The surface this antibody Fv covers on its target, an excisionase family DNA-binding protein from Turicibacter, runs from a helix bearing charged and polar side chains across neighbouring loops and strands to a second helix. All the structures and binding effects described here are computed predictions, with nothing measured in the lab.

Target sequence: MSKNDLNGETVRKQKLLISDKMNVTIDEAVELMSIGKVTLNKLAEAGYIPSFFVGAKRCFPRWALEEFTRNFVFKRIDLQTLEVSHIDNDYEELVQRLKQDNQVLKNKLDMAKKALA

Starting Fv: VH: QVQLVQSGAEVKKPGASVKVSCKASGYLANAGSSNWMRQAPGQGLEWMGWILLEDGDTTYADKFQGRVTFTLDTSISTAYMELSRLRSDDTAVYYCARINHALLALAYWGQGTLVTVSS VL: DVVMTQSPLSLPVTLGQPASISCRSSQSLLNTFGNILLHWYLQKPGQSPQLLIYLASNRASGVPDRFSGSGSGTDFTLKISRVEAEDVGVYYCMQNKNLRITFGQGTKLEIK

Co-folded model of the target and the binder:
């Protein structure tokens, strides 16, 4: 917050940043999460993100949004079925690569054993 | 706290359509989702899908995809379920229900609407 | 879809005696926030279902403490410590993980 010191004529109202709020509205959650409003409402209704209502307005505790983010690192949500899958293929590719390399090494070892016999 | 009142019983012929209404009243009438279930005589409960009350987004159970449509009239806090191309095995009591978001469970149920499909 | 399997399907019980109903799911009902999305309902004759137990083990408001729920993973149990005449009806387990709801087949509780 900054003050204008023009002979005490104005004092600017301090605004609370969304990042400083304990609870956020659906519109504020969209801004924080970079996830669309329909998707957030759907995830909340499914119980993936705890929420509560003030009147008809859905609100989120900050901790719920933070826990959702932690729980879905490296995951993909199908928006039609709400099913969750793992999106990090680097380890799967590495595992498949290592299996191939192991098989090549096995074959080379077997050939070397036959040649020494 | 939500109270759900459904439209009255209906008798339909095979091939027709039926539209059941579910009017919500109370503190959270326009918040959350409206879920739809049915129960054939002497049978268990079967989920048909839901509609989000904030924006009208829908999810339908695979069995009903293409035959069921959920709609809203938020000005009167009413959700609708329309089932088309009715068959005799669509005879059932149809329920709307709402989640209590603190419990994550269907806590508020309508009284049910009997739909009878007969020749 | 998650398959919910109840046993027994028919449960005749003497008044004042305990009753137990089992429910098994084809996959874990634990969500990413640690909630077990398994709930129990009673449908009394001629009535809509009513919530008894939510999140596996918590009694809904107004539910007598003779009702209890337990379980984790894929195996769940509803217990009634002393059956009363008002407990007659059909009991359902229900899961709502991923917003795709499925119910068990139901357990009809009757007084002998």
């Amino acid at each position: 917050m900054s003050k204008n010191d023009l002979n005490g004529e104005t004092v600017r109202k301090q605004k609370l940043l969304i990042s400083d709020k304990m609870n956020v509205t659906i519109d504020e959650a969209v801004e924080l999460m970079s996830i669309g409003k329909v998707t957030l409402n759907k995830l909340a209704e499914a119980g993936y993100i705890p929420s509560f209502f003030v009147g008809a307005k859905r609100c989120f505790p900050r901790w719920a949004l933070e826990e959702f983010t932690r729980n879905f690192v490296f995951k993909r949500i199908d928006l039609q079925t709400l099913e969750v899958s793992h999106i990090d293929n680097d380890y799967e590719e590495l595992v498949q690569r290592l299996k191939q390399d192991n098989q090549v090494l096995k074959n080379k070892l077997d050939m070397a054993k036959k040649a020494l016999a | 706290q939500v109270q759900l009142v459904q439209s009255g019983a209906e008798v339909k012929k095979p091939g027709a359509s039926v539209k059941v209404s579910c009017k919500a009243s109370g503190y959270l009438a326009n918040a959350g989702s409206s879920n739809w279930m049915r129960q054939a005589p002497g049978q268990g409960l079967e989920w048909m899908g839901w509609i989000l009350l904030e924006d009208g987004d829908t999810t339908y159970a695979d069995k009903f995809q293409g035959r069921v449509t959920f709609t809203l009239d938020t000005s009167i806090s009413t959700a609708y379920m329309e089932l088309s191309r009715l068959r005799s095995d669509d005879t059932a009591v149809y329920y709307c229900a709402r989640i209590n978001h603190a419990l994550l469970a269907l806590a508020y149920w309508g009284q049910g609407t009997l739909v009878t499909v007969s020749s | 879809d998650v398959v919910m399997t109840q046993s027994p399907l028919s449960l005749p019980v003497t008044l004042g005696q305990p009753a137990s109903i089992s429910c098994r799911s084809s996959q874990s009902l634990l969500n990413t926030f640690g909630n077990i999305l398994l709930h129990w309902y009673l449908q009394k004759p001629g009535q809509s279902p009513q919530l008894l137990i939510y999140l596996a083990s918590n009694r809904a408001s107004g539910v007598p403490d003779r009702f209890s729920g337990s379980g984790s993973g894929t195996d769940f149990t509803l217990k009634i410590s002393r059956v009363e005449a008002e407990d007659v009806g059909v009991y359902y387990c229900m899961q709502n993980k991923n917003l795709r709801i499925t119910f068990g087949q139901g357990t009809k509780l009757e007084i002998k």

Numbering is sequential along each chain rather than by an antibody scheme, and binder residues are marked VH or VL.

The first design has tyrosine in place of VH Gly32, and its predicted affinity declines steeply from the starting parent sequence. This CDR-H1 glycine only grazes target Glu45, Phe53 and Arg58. With tyrosine, the Fv cannot be placed on the target with confidence, so there are no new contacts to read. A likely reason is that the position has little room for a side chain, let alone an aromatic ring.

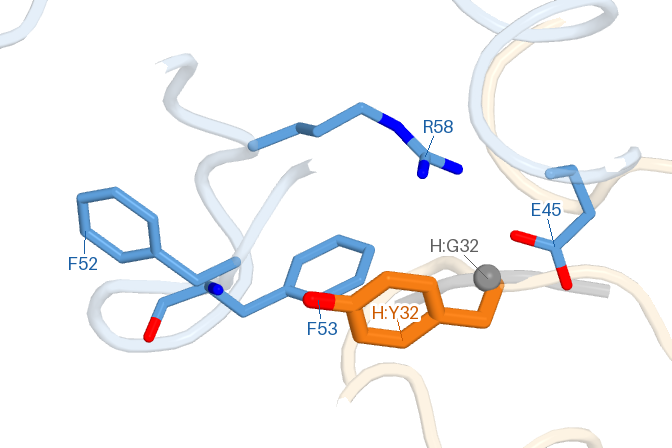
Tyrosine in place of VH Gly32, overlaid on the earlier pose, with the old residue gray, the new one orange, and target Glu45, Phe52, Phe53 and Arg58 blue. Throughout, dashed lines are the polar contacts of just the one model drawn; only those that persist from model to model count as bonds in the text.

Here glycine in place of VH Leu28, together with glutamate in place of VH Gly32, sharply lowers predicted binding. VH Leu28 rests against target Phe53 in the parent sequence, while the variant has no dependable pose. Losing that hydrophobic contact could hurt, as could crowding an acid next to target Glu45, but this design cannot separate the two.

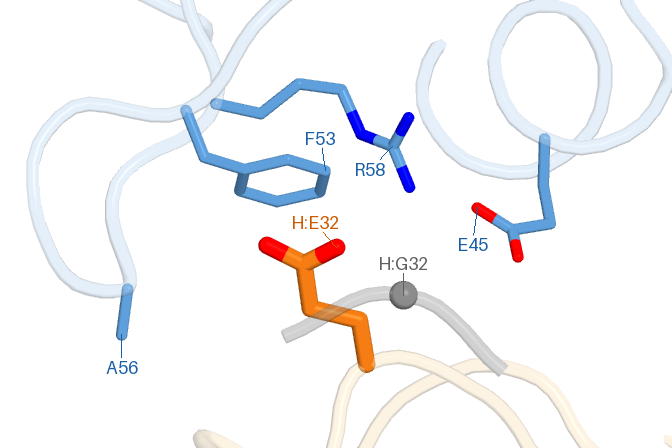
Glutamate in place of VH Gly32, overlaid on the earlier pose near target Glu45, Phe53 and Arg58.

Introduced together, glutamine in place of VH Tyr27 and tyrosine in place of VH Ser33 are a major setback for modelled binding. VH Tyr27 only brushes target Gly55, whereas VH Ser33 hydrogen-bonds to target Glu45 through both backbone and side chain. No convincing complex emerges. The serine looks like the greater loss, though either mutation could contribute.

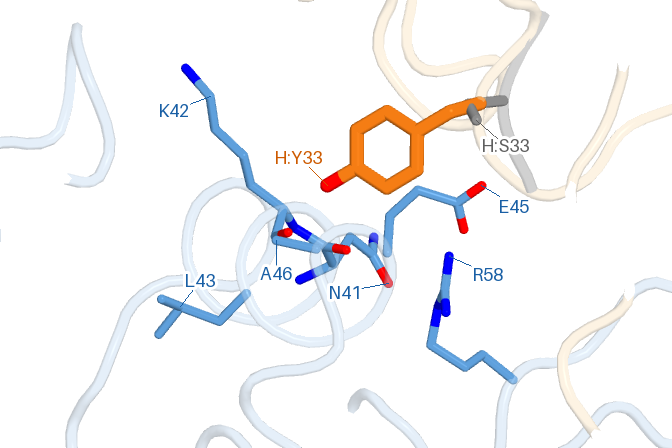
Tyrosine in place of VH Ser33 in the double mutant, laid onto the earlier pose beside target Asn41, Lys42 and Glu45.

So here's the deal with tyrosine in place of VH Ser33 on its own: it is predicted to bind far worse. The pose again becomes unreliable, so this mutation is enough to do the damage. Tyrosine keeps a hydroxyl, but carries it on a bulky ring, probably too far out to reproduce serine's close fit with target Glu45.

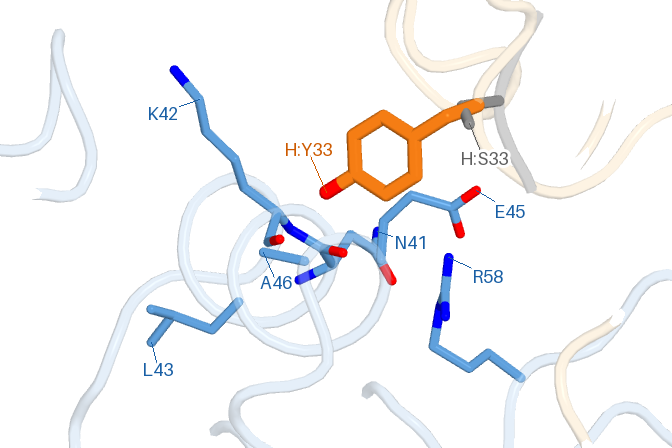
Tyrosine in place of VH Ser33 alone, laid onto the earlier pose beside target Asn41, Lys42 and Glu45.

The next design has tyrosine in place of VL Phe33 and aspartate in place of VL Leu99, and computed binding is greatly diminished. In the parent sequence, VL Phe33 nestles among target Tyr48, Pro50, Glu67 and Phe68, and VL Leu99 lies against target Glu45, Ala46 and Leu82. The variant yields no trustworthy pose. Both mutations add polarity to largely hydrophobic contacts, and the aspartate may also repel target Glu45.

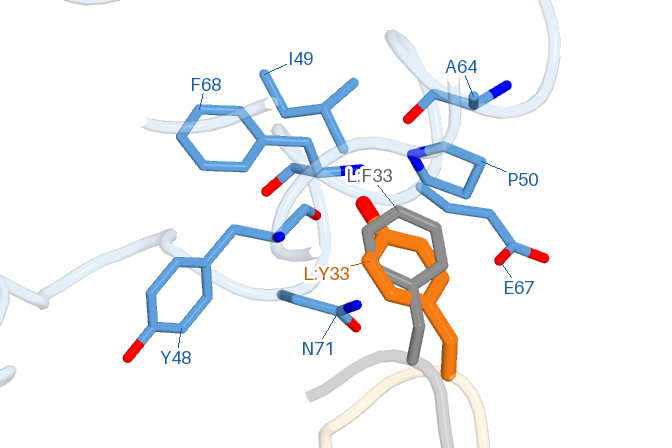
Tyrosine in place of VL Phe33, overlaid on the earlier pose among target Tyr48, Pro50, Glu67 and Phe68.

As for aspartate in place of VH Ala31, the Fv is expected to bind much more loosely. The alanine's methyl group sits against target Phe53, and with aspartate the binding mode becomes uncertain. Presumably a carboxylate pays to shed its water beside that ring and gets little back.

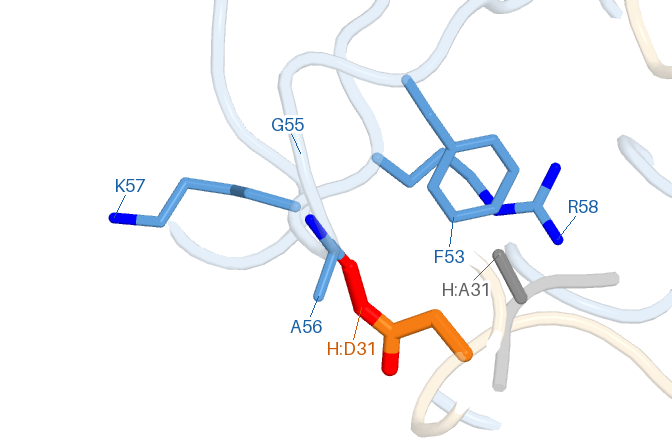
Aspartate in place of VH Ala31, near target Phe53, Gly55, Ala56 and Arg58.

With asparagine in place of VH His101 and glycine in place of VL Asn98, predicted affinity declines from the parent sequence. The CDR-H3 histidine hydrogen-bonds to target Glu45 and leans on target Phe53, while the CDR-L3 asparagine hydrogen-bonds to target Tyr48. The variant cannot be positioned reliably. A shorter side chain may miss the histidine's partners, and glycine has none to offer, but their shares of the loss are unknown.

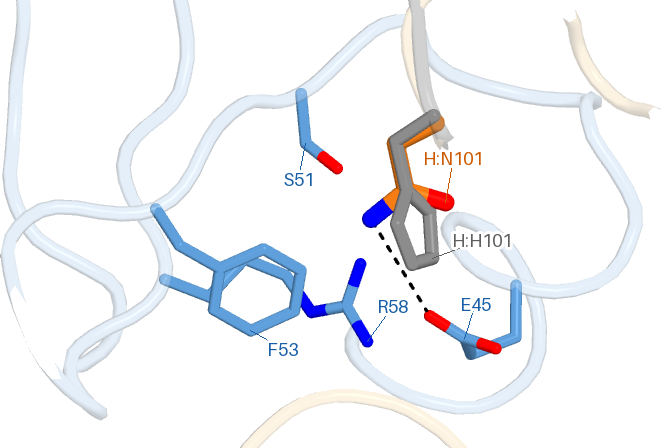
Asparagine in place of VH His101, near target Glu45, Ser51, Phe53 and Arg58.

Here phenylalanine in place of VL Thr32 keeps predicted binding about steady. Both residues lie against target Asn71 and Phe72, but the variant lacks the backbone hydrogen bond to target Asn71, and VH Glu54 loses touch with target Asn41. The extra bulk brings no net gain, and the starting Fv remains the parent sequence.

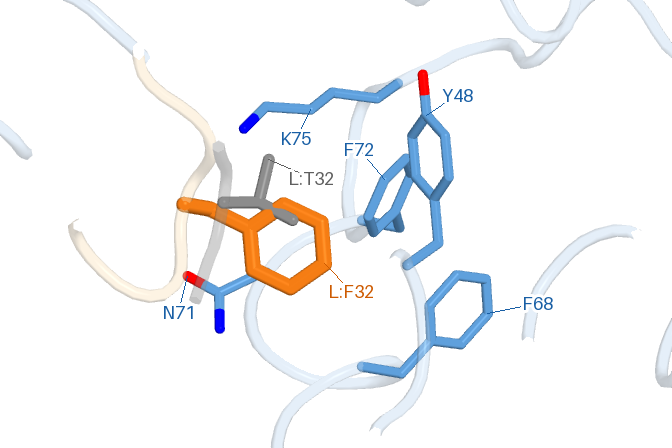
Phenylalanine in place of VL Thr32, beside target Tyr48, Asn71 and Phe72.

Introduced into CDR-L1, isoleucine in place of VL Asn31 is an improvement for modelled binding. A hydrogen bond to the backbone of target Gly47 gives way to packing against target Gly47 and Tyr48, suggesting that this loop suits nonpolar cover better than an amide. VL Thr32 gains a hydrogen bond to the backbone of target Tyr48, and VH Tyr27 settles onto target Val54 and Gly55, although VH Leu52 and VH Asp57 lose packing along the target helix. This design becomes the parent sequence.

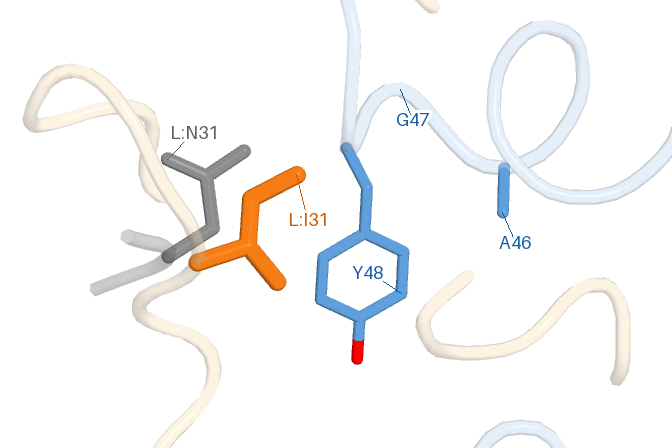
Isoleucine in place of VL Asn31, beside target Ala46, Gly47 and Tyr48.

Put glutamine in place of VH Tyr27 and serine in place of VL Asn98, and the prediction is that it binds worse. VH Tyr27 now lies along target Val54 and Gly55, hydrogen-bonding to the latter's backbone, whereas glutamine holds no lasting contact. VL Asn98 engages target Tyr48 and Leu82, but serine merely skims target Thr81. Either loss could explain the decline, which new packing by VH Trp50 and VH Asp57 does not offset.

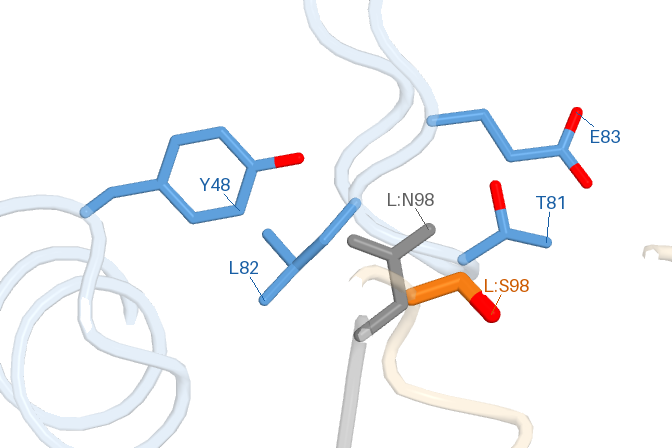
Serine in place of VL Asn98, near target Tyr48, Thr81, Leu82 and Glu83.

Next comes proline in place of VL Arg100, and computed binding is enhanced by it. Neither residue keeps a contact with the target, so the effect is probably indirect, perhaps through a stiffer CDR-L3 or the removal of a bulky charge. VH Trp50 gains packing against target Lys42, Glu45 and Ala46. Other contacts go, including the salt bridge from VH Asp57 to target Lys42 and the hydrogen bond from VL Asn98 to target Tyr48. The proline is carried forward.

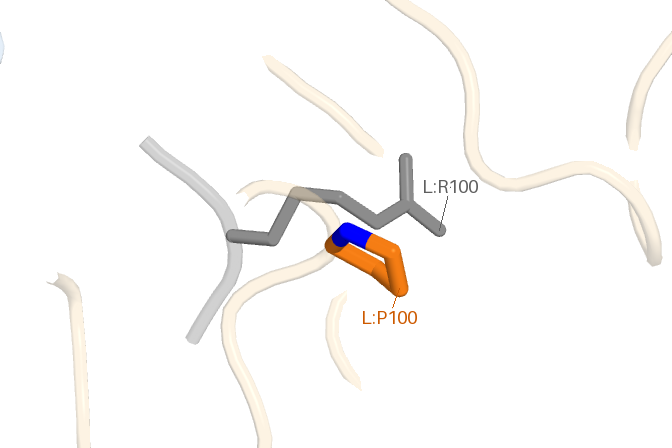
Proline in place of VL Arg100, with no target residue close enough to draw.

Regarding methionine in place of VL Asn96, the Fv is expected to bind much like the parent sequence. The asparagine only just reaches target Ala46, and methionine finds no consistent partner. This position seems peripheral, and the mutation is not kept.

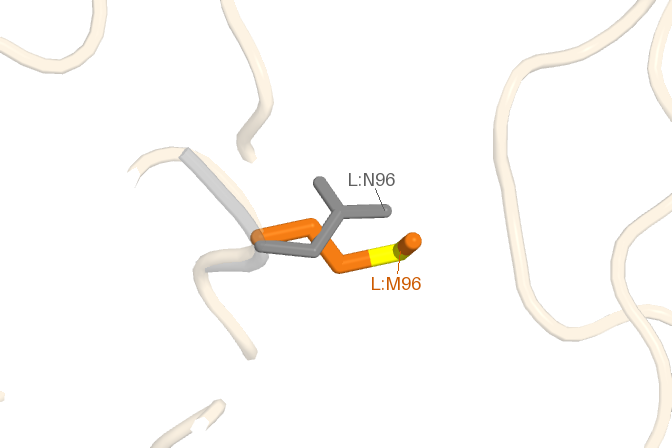
Methionine in place of VL Asn96, with no target residue near enough to show.

With isoleucine in place of VH Leu52 and alanine in place of VL Thr32, predicted affinity improves over the parent sequence. Isoleucine meets target Asn41 and Lys42 just as leucine does. Alanine still touches target Asn71, but gives up target Phe72 and the hydrogen bond to the backbone of target Tyr48. These contacts do not explain the gain, and neither mutation can be credited alone. Both join the parent sequence.

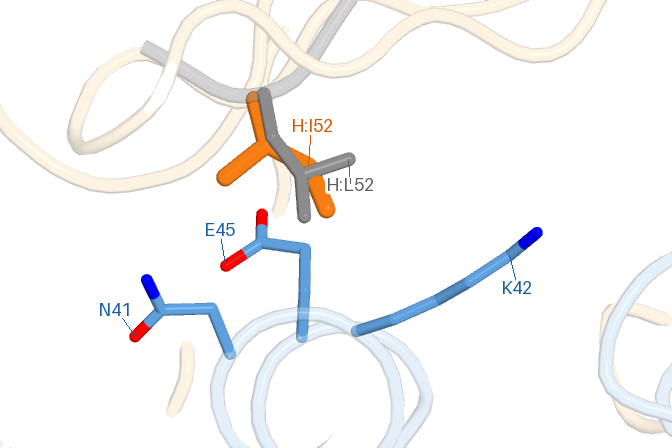
Isoleucine in place of VH Leu52, beside target Asn41, Lys42 and Glu45.

Here serine in place of VH Gly32 lowers predicted binding. Where glycine makes only glancing contact, serine hydrogen-bonds to target Glu45 and presses on target Phe53. However, VH Ile99 loses its packing against target Glu45, and VH Glu54 its packing against target Asn41. Taken with the tyrosine and glutamate designs, this suggests that the loop needs glycine's small size or backbone freedom more than another hydrogen bond.

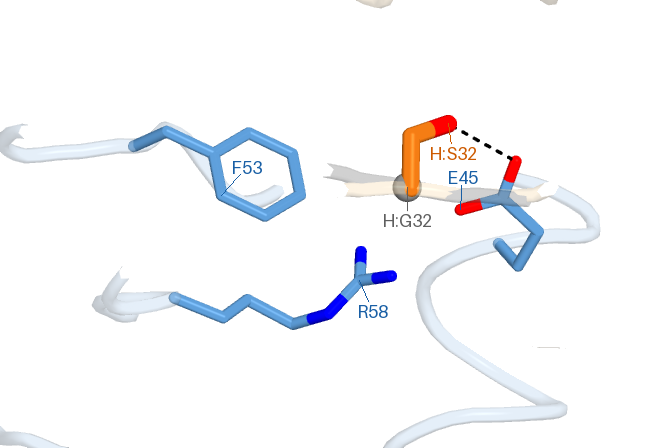
Serine in place of VH Gly32, beside target Glu45, Phe53 and Arg58.

Introduced into CDR-H2, methionine in place of VH Asp55 is a setback for modelled binding. Methionine keeps the contact with target Val38 and reaches target Lys37, but loses aspartate's hydrogen bond to target Asn41. Neighbouring VH Glu54 also loses its salt bridge to target Arg58, so the short acid may help hold a polar network in position.

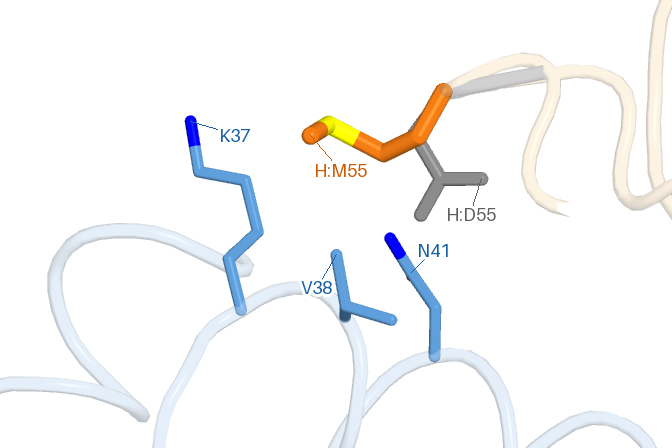
Methionine in place of VH Asp55, with the old binder laid onto the new pose near target Lys37, Val38 and Asn41.

So what about tyrosine in place of VH Glu54 with leucine in place of VH Asp55? This design is predicted to bind worse. Tyrosine lies against target Ile26, Lys37 and Asn41, and leucine against target Lys37, but the salt bridge to target Arg58 and the hydrogen bond to target Asn41 disappear. The new packing apparently cannot replace what the acidic pair provides.

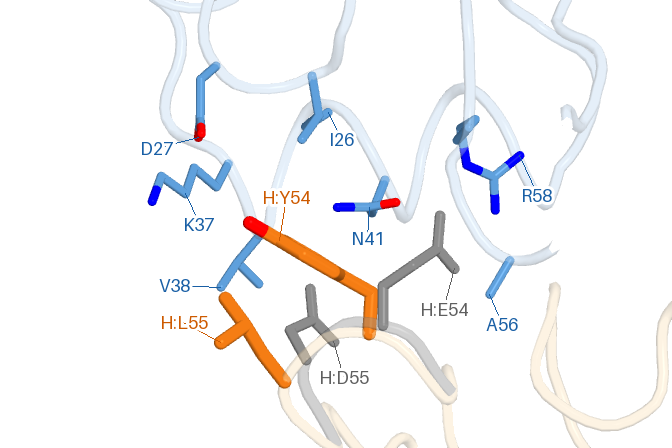
Tyrosine in place of VH Glu54 and leucine in place of VH Asp55, near target Ile26, Lys37, Asn41 and Arg58.

Now take aspartate in place of VH Ile52: computed binding is severely diminished by it. Isoleucine covers target Asn41 and Lys42, while the variant has no credible pose. A nearby lysine does not guarantee that an acid will fit. This spot probably needs a nonpolar side chain, and CDR-H2 already carries several negative charges.

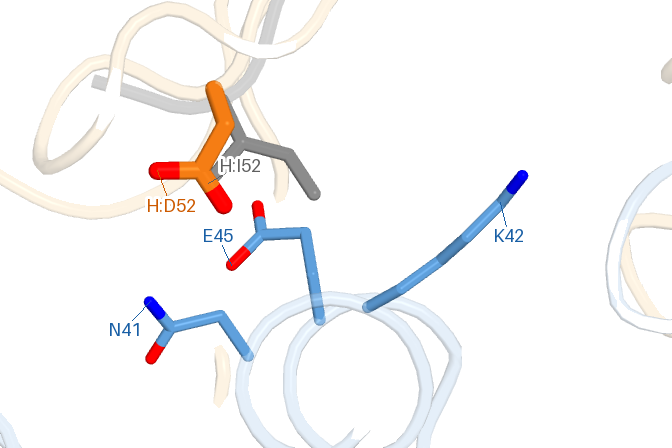
Aspartate in place of VH Ile52, overlaid on the earlier pose beside target Asn41, Lys42 and Glu45.

The best design overall combines isoleucine in place of VH Leu52, isoleucine in place of VL Asn31, alanine in place of VL Thr32 and proline in place of VL Arg100. It is predicted to bind far better than the start, with moderate confidence in the modelled interface.

Final Fv: VH: QVQLVQSGAEVKKPGASVKVSCKASGYLANAGSSNWMRQAPGQGLEWMGWIILEDGDTTYADKFQGRVTFTLDTSISTAYMELSRLRSDDTAVYYCARINHALLALAYWGQGTLVTVSS VL: DVVMTQSPLSLPVTLGQPASISCRSSQSLLIAFGNILLHWYLQKPGQSPQLLIYLASNRASGVPDRFSGSGSGTDFTLKISRVEAEDVGVYYCMQNKNLPITFGQGTKLEIK

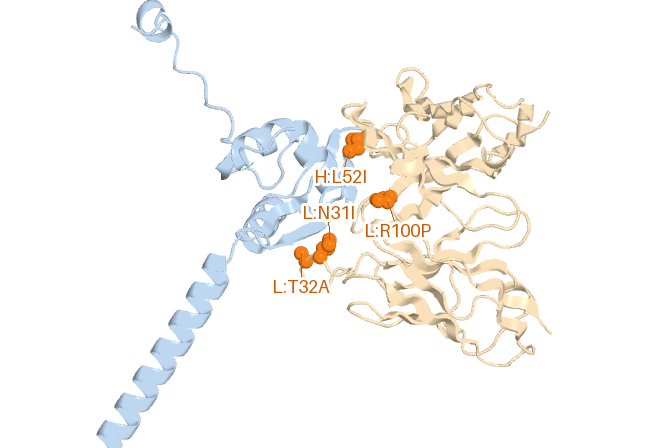
The whole final complex, with the target pale blue, the binder pale orange and the side chains that differ from the start as orange spheres.

Against this target, the predictions favor a close fit around target Glu45 and Phe53: small residues at VH Ala31, Gly32 and Ser33, with that serine and VH His101 supplying hydrogen bonds. In CDR-H2 they favor hydrophobic VH Trp50 and Ile52 against the helix, beside acidic VH Glu54 and Asp55 for target Arg58 and Asn41. They also favor nonpolar VL Ile31 against target Tyr48 and proline at VL position 100. Support for VH Tyr27 and His101 and for VL Ala32, Phe33, Asn98 and Leu99 is less direct, since it comes from paired mutations. The changes to avoid are enlarging VH Gly32 or Ser33, putting an acid at VH position 31 or 52, and trading the CDR-H2 acidic pair for hydrophobic bulk.